# Editing a minibinder against a bacterial nucleotidyltransferase domain

The target was a bacterial polymerase beta nucleotidyltransferase domain-containing protein.

Target sequence: MIITETDLAAMVRSIVDAVQPERIILFGSSMARGEATEESDIDLLVMEREGFTGRSRWRELQAIRKAIADFRISKDILLYSRDEVVRRQRSMNHIVAHAMKEGRLLYERS

Starting binder: MTAAERARRLVRLIRLYIAYRRRGASPETIAAVRNEIDAILIELKLTEYFQVIDDYDDNPGSEEARAAIRRVLRRLAA

Backbone model:
Amino acid sequence: MIITETDLAAMVRSIVDAVQPERIILFGSSMARGEATEESDIDLLVMEREGFTGRSRWRELQAIRKAIADFRISKDILLYSRDEVVRRQRSMNHIVAHAMKEGRLLYERS
Amino acid sequence: MTAAERARRLVRLIRLYIAYRRRGASPETIAAVRNEIDAILIELKLTEYFQVIDDYDDNPGSEEARAAIRRVLRRLAA
Repeated sequence: MIITETDLAAMVRSIVDAVQPERIILFGSSMARGEATEESDIDLLVMEREGFTGRSRWRELQAIRKAIADFRISKDILLYSRDEVVRRQRSMNHIVAHAMKEGRLLYERS
Repeated sequence: MTAAERARRLVRLIRLYIAYRRRGASPETIAAVRNEIDAILIELKLTEYFQVIDDYDDNPGSEEARAAIRRVLRRLAA
């Protein structure tokens, strides 16, 4: 199944409604056309302003996954705070650095 | 090296990383282990595991962070 821009936009809105993130970035994804891949490869970096000291990253991640569960595509969701992105962006091998360098910005809070 | 061999090495490296973080090994030693972990995570396309290790880095006293590490280790060992 190939995700449309309409489906992607709807998914982004569902995430925004659920957790009010600062940014959502699409990365690492390539949709096969005419050739099956084993799974969809939608990779999303969801960035929140507040860190995860004193609150659960995993509960937030579960809320995001629940909000987009009805979209029929395999999804990898990374959930990071702004400060975590800044720190991890400096590591050349970290997936967040790849996402920030080469990803497509899908949503940014005004 | 096979995917299974890489997964077993990843388990050993994560355990070593945790031990070094707890005993306060040098920043250089910790960084070297973390760099190898990150390379294997990318190779095996285990992108979601990055946030498990990063959560532990920022919250080493958190039982939730430790539990997430244990879950990853169990999945990799299976």

Nothing was measured at the bench: all structures and effects on binding were predicted by a model.

## 1. F50L and A68G

The candidate carrying F50L and A68G scored far below the starting design, which remained the baseline. In the binder, Phe50 of helix 3 had rested against target His94 and Ile95, and Ala68 of helix 4 against target Trp58. The edited complex could not be modelled reliably. Both edits removed nonpolar surface, and glycine can loosen a helix, so either could have been responsible.

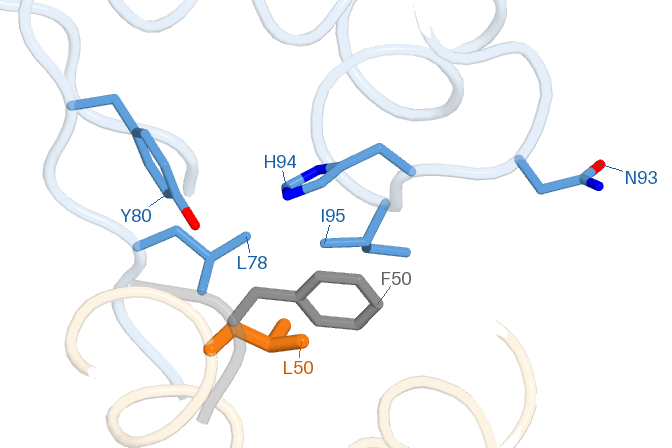
F50L near target His94 and Ile95, with the old side chain in gray, the new one in orange and target residues in blue. Each close-up shows one of several predicted models, with close polar atoms joined by dashes; the discussion ignores those that don't recur across predictions.

## 2. D38P

D38P was predicted to diminish binding sharply. Asp38, in binder helix 2, had touched target Asn93, and the proline variant had no dependable placement on the target. Proline lacks the backbone amide hydrogen that a helix needs, so the damage may have extended beyond that contact.

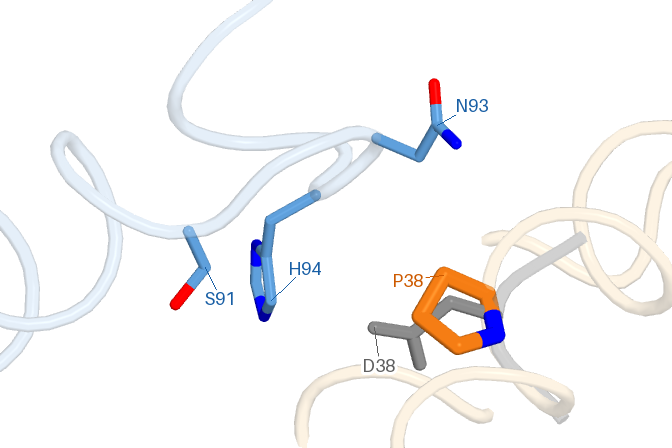
D38P beside target Ser91, Asn93 and His94.

## 3. A39V

A39V underperformed badly in silico. Ala39 in binder helix 2 had made no lasting contact, whereas valine reached target Asn93. Meanwhile, binder Gln51 traded packing against target Trp58 for Arg57 and lost its hydrogen bond to the target's Ile77 backbone. Binder Asp55 also lost its hydrogen bond to Trp58. The added bulk may have shifted the binder at the expense of helix 3.

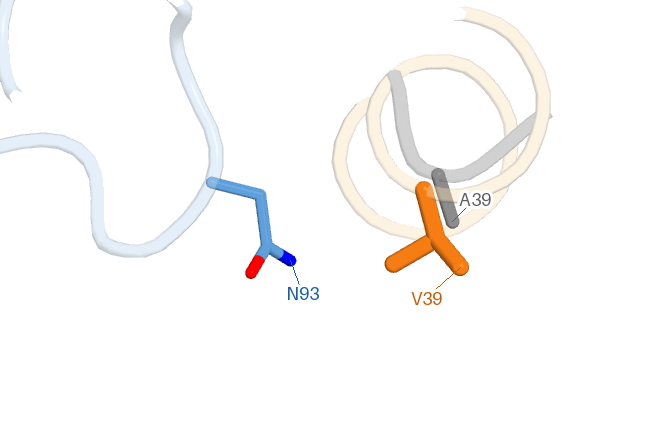
A39V next to target Asn93.

## 4. K45R

K45R scored about level with the baseline and was not kept. This binder loop position stayed positively charged, and neither side chain engaged the target steadily.

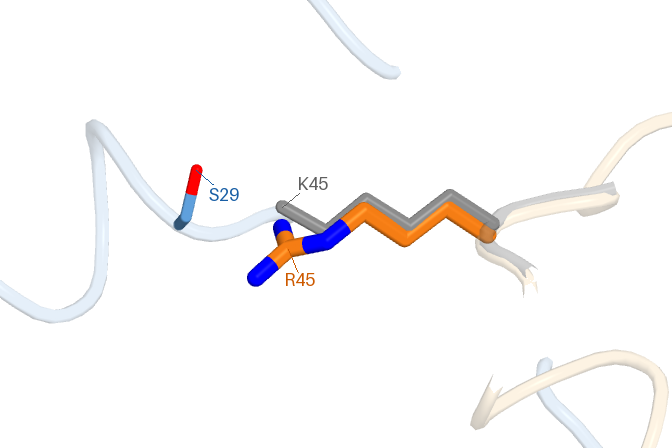
K45R shown with target Ser29.

## 5. D58S

D58S was expected to hurt binding. Asp58 in binder helix 3 had formed salt bridges with target Arg87 and Arg88, despite lying near the like-charged Glu84. Serine hydrogen-bonded to Glu84 but gave up those bridges, and binder Glu48 lost its bridge to target Arg65. New contacts elsewhere with target His94 and Tyr80 apparently did not make up for the lost charge pairing.

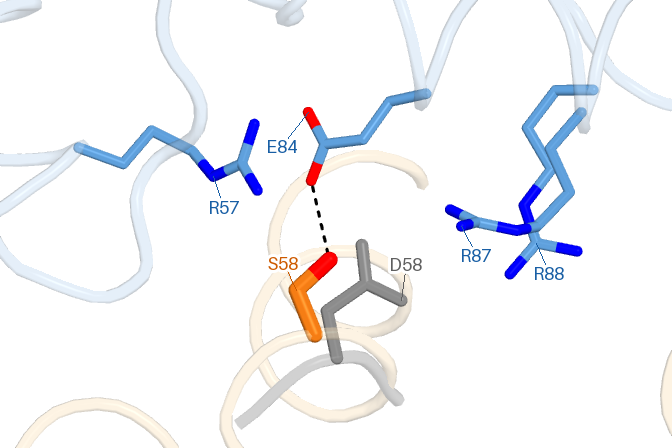
D58S among target Glu84, Arg87 and Arg88.

## 6. T47I and D57E

Together, T47I and D57E were predicted to boost binding, and both helix 3 edits entered the baseline. Binder Thr47 had hydrogen-bonded to target Asp76 and touched Ile95. Isoleucine surrendered the hydrogen bond but lay against a wider target patch of Phe27, Asp43, Asp76 and Ile95. Binder Glu57 kept the salt bridge that aspartate had made with target Arg88. Broader packing was a plausible explanation, although neither edit was tried alone.

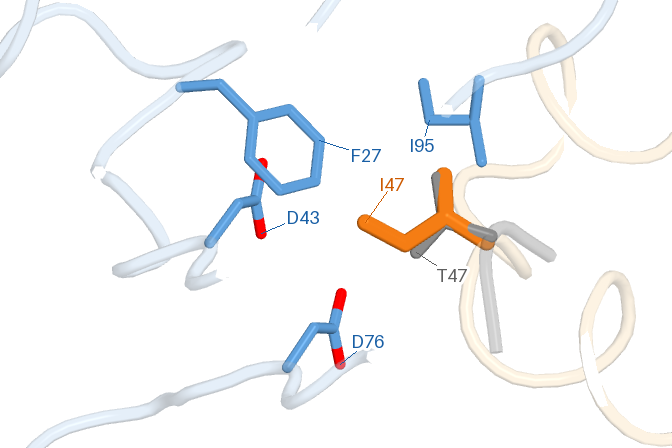
T47I with target Phe27, Asp43, Asp76 and Ile95.

## 7. Q51W and V52F

With Q51W and V52F, the candidate scored far below the new baseline. Binder Gln51 had fitted against target Trp58, Leu78 and Tyr80 while hydrogen-bonding to the backbone of Ile77 and Leu79. A glutamine amide can both donate and accept hydrogen bonds, which suits an exposed strand. Tryptophan lost those bonds and leaned on target Arg57 and Tyr80. Next door in helix 3, Phe52 lost the contact that Val52 had made with target Trp58. Either loss could have mattered.

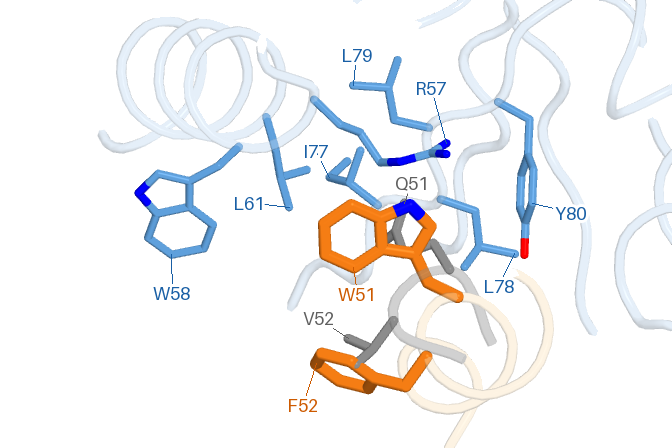
Q51W and V52F near target Arg57, Trp58 and Ile77 through Tyr80.

## 8. I42V and E48S

The pairing of I42V with E48S underperformed the baseline in silico. Position 42 in binder helix 2 only grazed target Asn93 with either residue. Glu48 in helix 3 had formed a salt bridge with target Arg65, hydrogen-bonded to the Ile77 backbone and pressed against Asp76 despite their shared charge. Short, neutral serine merely brushed target Asp76 and Leu78, making E48S the likelier, though unproven, cause.

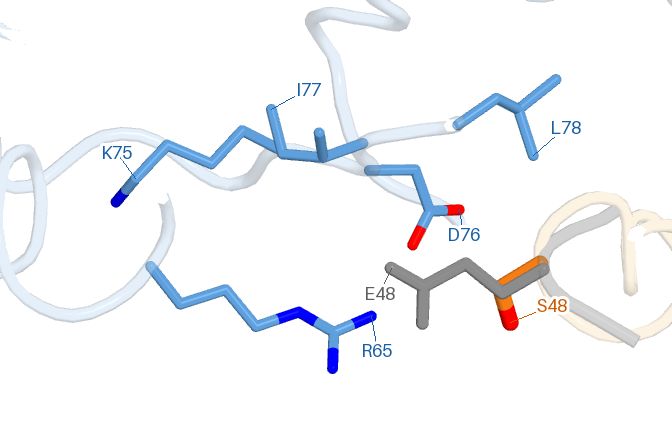
E48S with target Arg65, Asp76, Ile77 and Leu78.

## 9. E48D and E57D

E48D and E57D left predicted binding essentially unchanged, and the baseline stood. Binder Asp57 still paired with target Arg88. Binder Asp48, however, lost glutamate's contacts and scarcely reached target Leu78, so the contacts did not explain the tie. Set beside the serine candidate, this hinted that negative charge at position 48 mattered more than exact geometry.

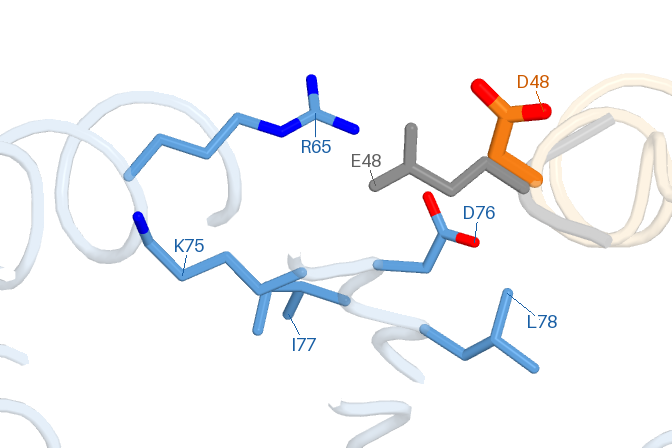
E48D near target Arg65, Asp76, Ile77 and Leu78.

## 10. V52W and D54A

Combining V52W and D54A was expected to hurt binding severely. Binder Asp54, in helix 3, had nestled among target Tyr80, His94 and Arg88, hydrogen-bonding to the tyrosine and histidine and forming a salt bridge with the arginine. Alanine could supply none of that polar chemistry, while tryptophan at position 52 might have crowded target Trp58. No trustworthy complex emerged to distinguish these possibilities.

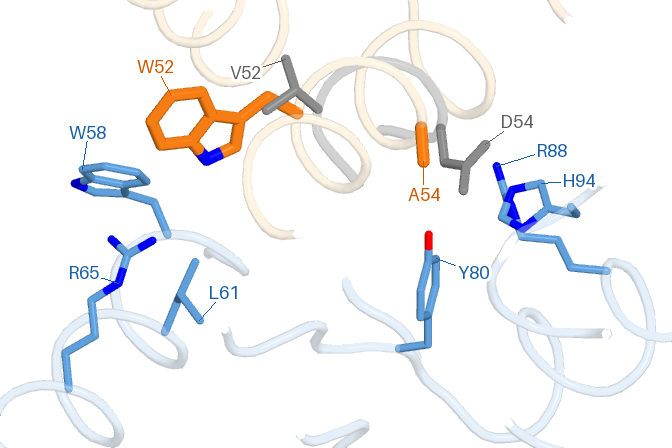
D54A and V52W with target Trp58, Tyr80, Arg88 and His94.

## 11. N35Y and D54W

N35Y with D54W scored far below the baseline. Asn35 in binder helix 2 had only skimmed target Asn93, whereas replacing Asp54 put a bulky, uncharged ring into a polar network. That made D54W the stronger suspect, but the edits came together and the binder's placement was uncertain.

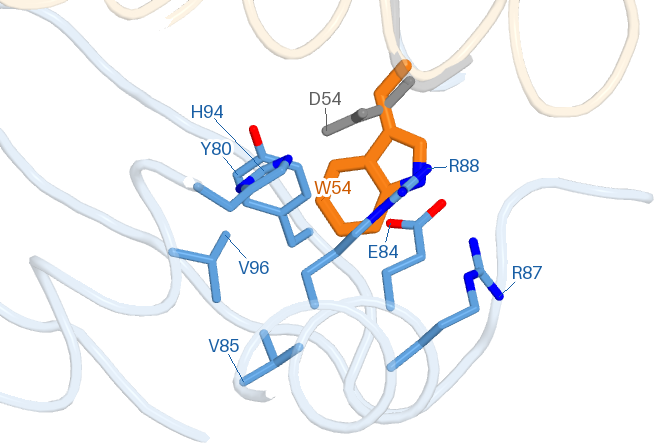
D54W among target Tyr80, Glu84, Arg88 and His94.

## 12. S62D

S62D was expected neither to help nor to hurt, and it was not carried forward. Neither serine nor aspartate made a persistent target contact from this binder loop, so the added charge had no evident partner.

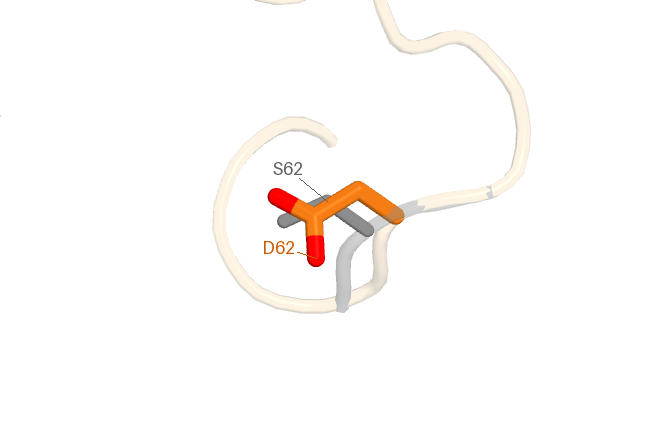
S62D, with no target residue close enough to draw.

## 13. Q51S and V52I

Q51S and V52I were predicted to diminish binding. Binder Ser51 kept a hydrogen bond from its own backbone to target Tyr80 and touched Arg57 and Tyr80, but the shorter side chain no longer bonded to the Ile77 and Leu79 backbone. Binder Ile52 lost steady contact with target Trp58. Nearby, binder Glu48 and Asp55 lost their hydrogen bonds to target Ile77 and Trp58, respectively, suggesting that the pair of edits loosened a whole stretch of helix 3.

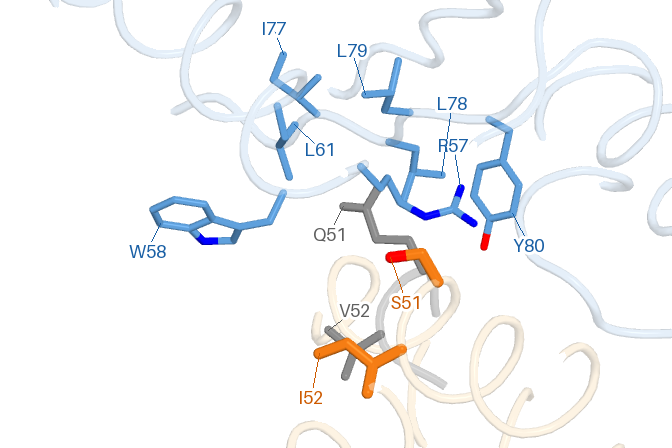
Q51S and V52I beside target Arg57, Trp58 and Ile77 through Tyr80.

## 14. D54N

On its own, D54N underperformed by a wide margin in silico. Asparagine is about the size of aspartate and can still hydrogen-bond, yet the binder could no longer be placed with confidence. The likely requirement was the carboxylate itself, which could pair with target Arg88 while accepting hydrogen bonds from Tyr80 and His94. This also fitted the alanine and tryptophan candidates.

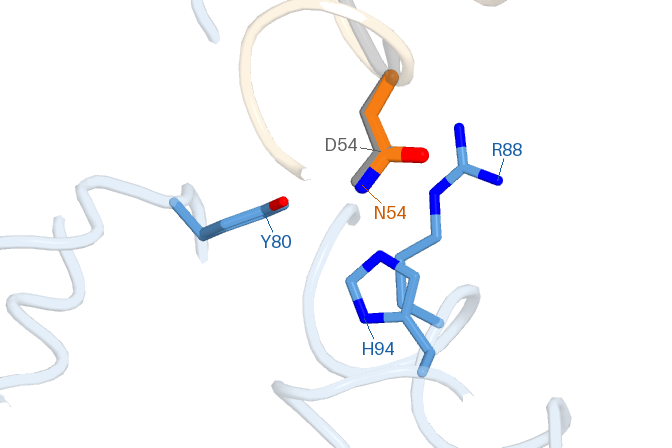
D54N laid onto the earlier design's pose, with target Tyr80, Arg88 and His94.

## 15. A68Q

A68Q scored above the baseline and was carried forward. Both alanine and glutamine, in binder helix 4, lay against target Trp58. The longer side chain may have covered more of the indole ring while still suiting a helix, but it gained no new partner that would explain the improvement.

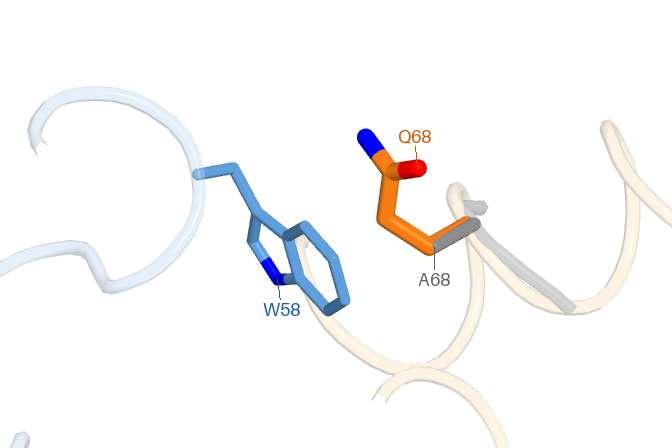
A68Q beside target Trp58.

## 16. A3R

A3R made no appreciable difference to predicted binding and was set aside. At the start of binder helix 1, neither alanine nor the long, positive arginine held a contact with the target.

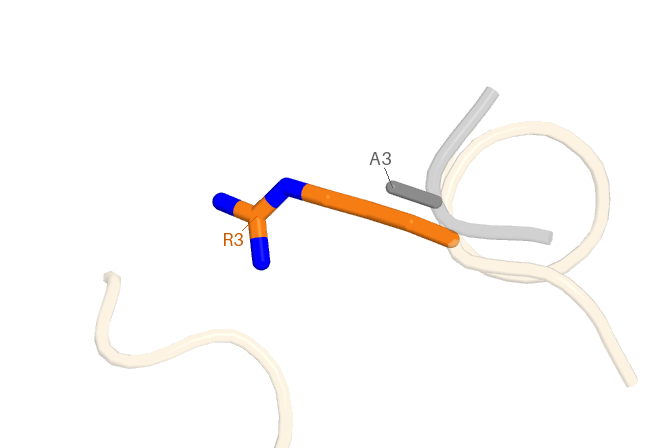
A3R, with no target residue within drawing range.

## 17. A3R and Y17F

The candidate with A3R and Y17F scored on a par with the baseline, and neither edit was retained. Both helix 1 positions lacked steady target contacts before and after, consistent with the binder tolerating an added charge and a missing hydroxyl there.

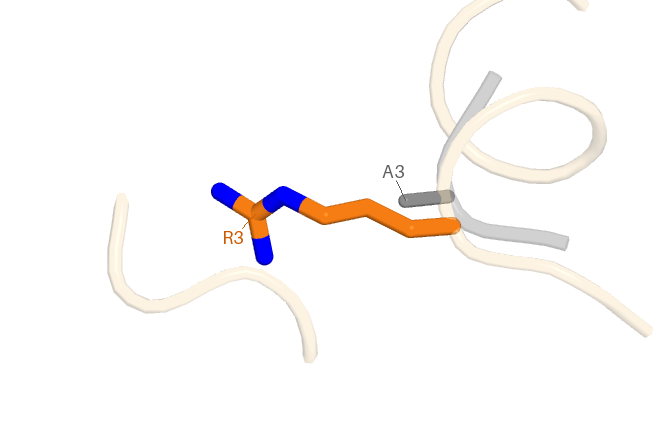
A3R in this candidate, with no target residue near enough to show.

## 18. E48R and V52I

E48R plus V52I was expected to hurt binding. Binder Arg48 lost glutamate's salt bridge to target Arg65 and its hydrogen bond to the Ile77 backbone, and made only glancing contact with Asp76 and Leu78. This time binder Ile52 stayed against target Trp58. The charge reversal was therefore the more plausible cause, although it was not isolated.

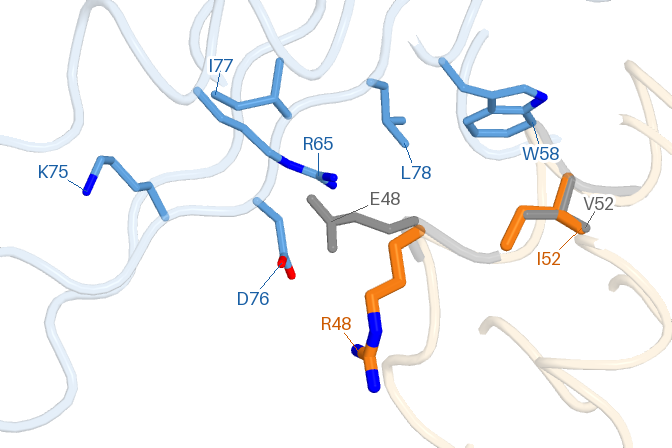
E48R and V52I with target Trp58, Arg65, Asp76 and Leu78.

## The resulting design and what the target favored

The best design was candidate 15, which carried T47I, D57E and A68Q. It scored far above the starting design, and its interface was predicted with confidence.

Final binder: MTAAERARRLVRLIRLYIAYRRRGASPETIAAVRNEIDAILIELKLIEYFQVIDDYEDNPGSEEARAQIRRVLRRLAA

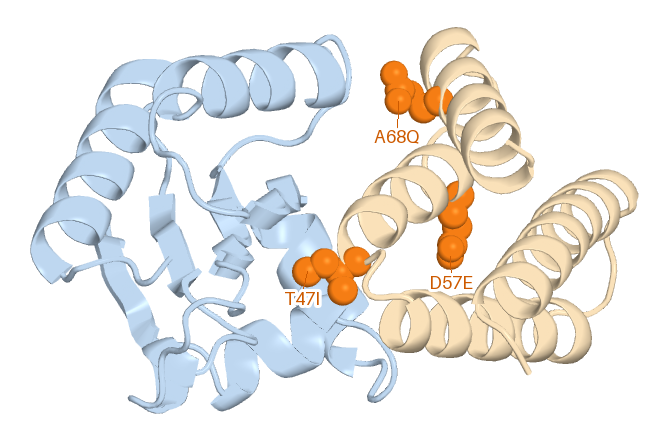
The whole final complex, with the target in pale blue, the binder in pale orange and the side chains changed by T47I, D57E and A68Q as orange spheres.

The predictions favored an interface carried by binder helix 3. Its clearest requirement was aspartate at position 54, facing target Tyr80, Arg88 and His94. Further acids matched the target's arginines: binder Asp58 met Arg87 and Arg88, either acid at position 57 met Arg88, and the unedited Asp55 met Arg57. Paired edits also suggested a preference for an acid at position 48 and for glutamine at 51, long enough to hydrogen-bond to the target's strand.

Around these polar contacts, the favored binder set Ile47 against target Phe27 and Ile95, Phe50 against target His94 and Ile95, and the compact Val52 and longer Gln68 against target Trp58. The predictions argued against neutralizing binder Asp54 or Asp58, and against proline at 38 or valine at 39. On evidence from pairs alone, they also disfavored large aromatics at 51 and 52 and smaller residues at 50 and 68. Edits tried away from the interface, in helix 1 and the loops, offered no predicted gain.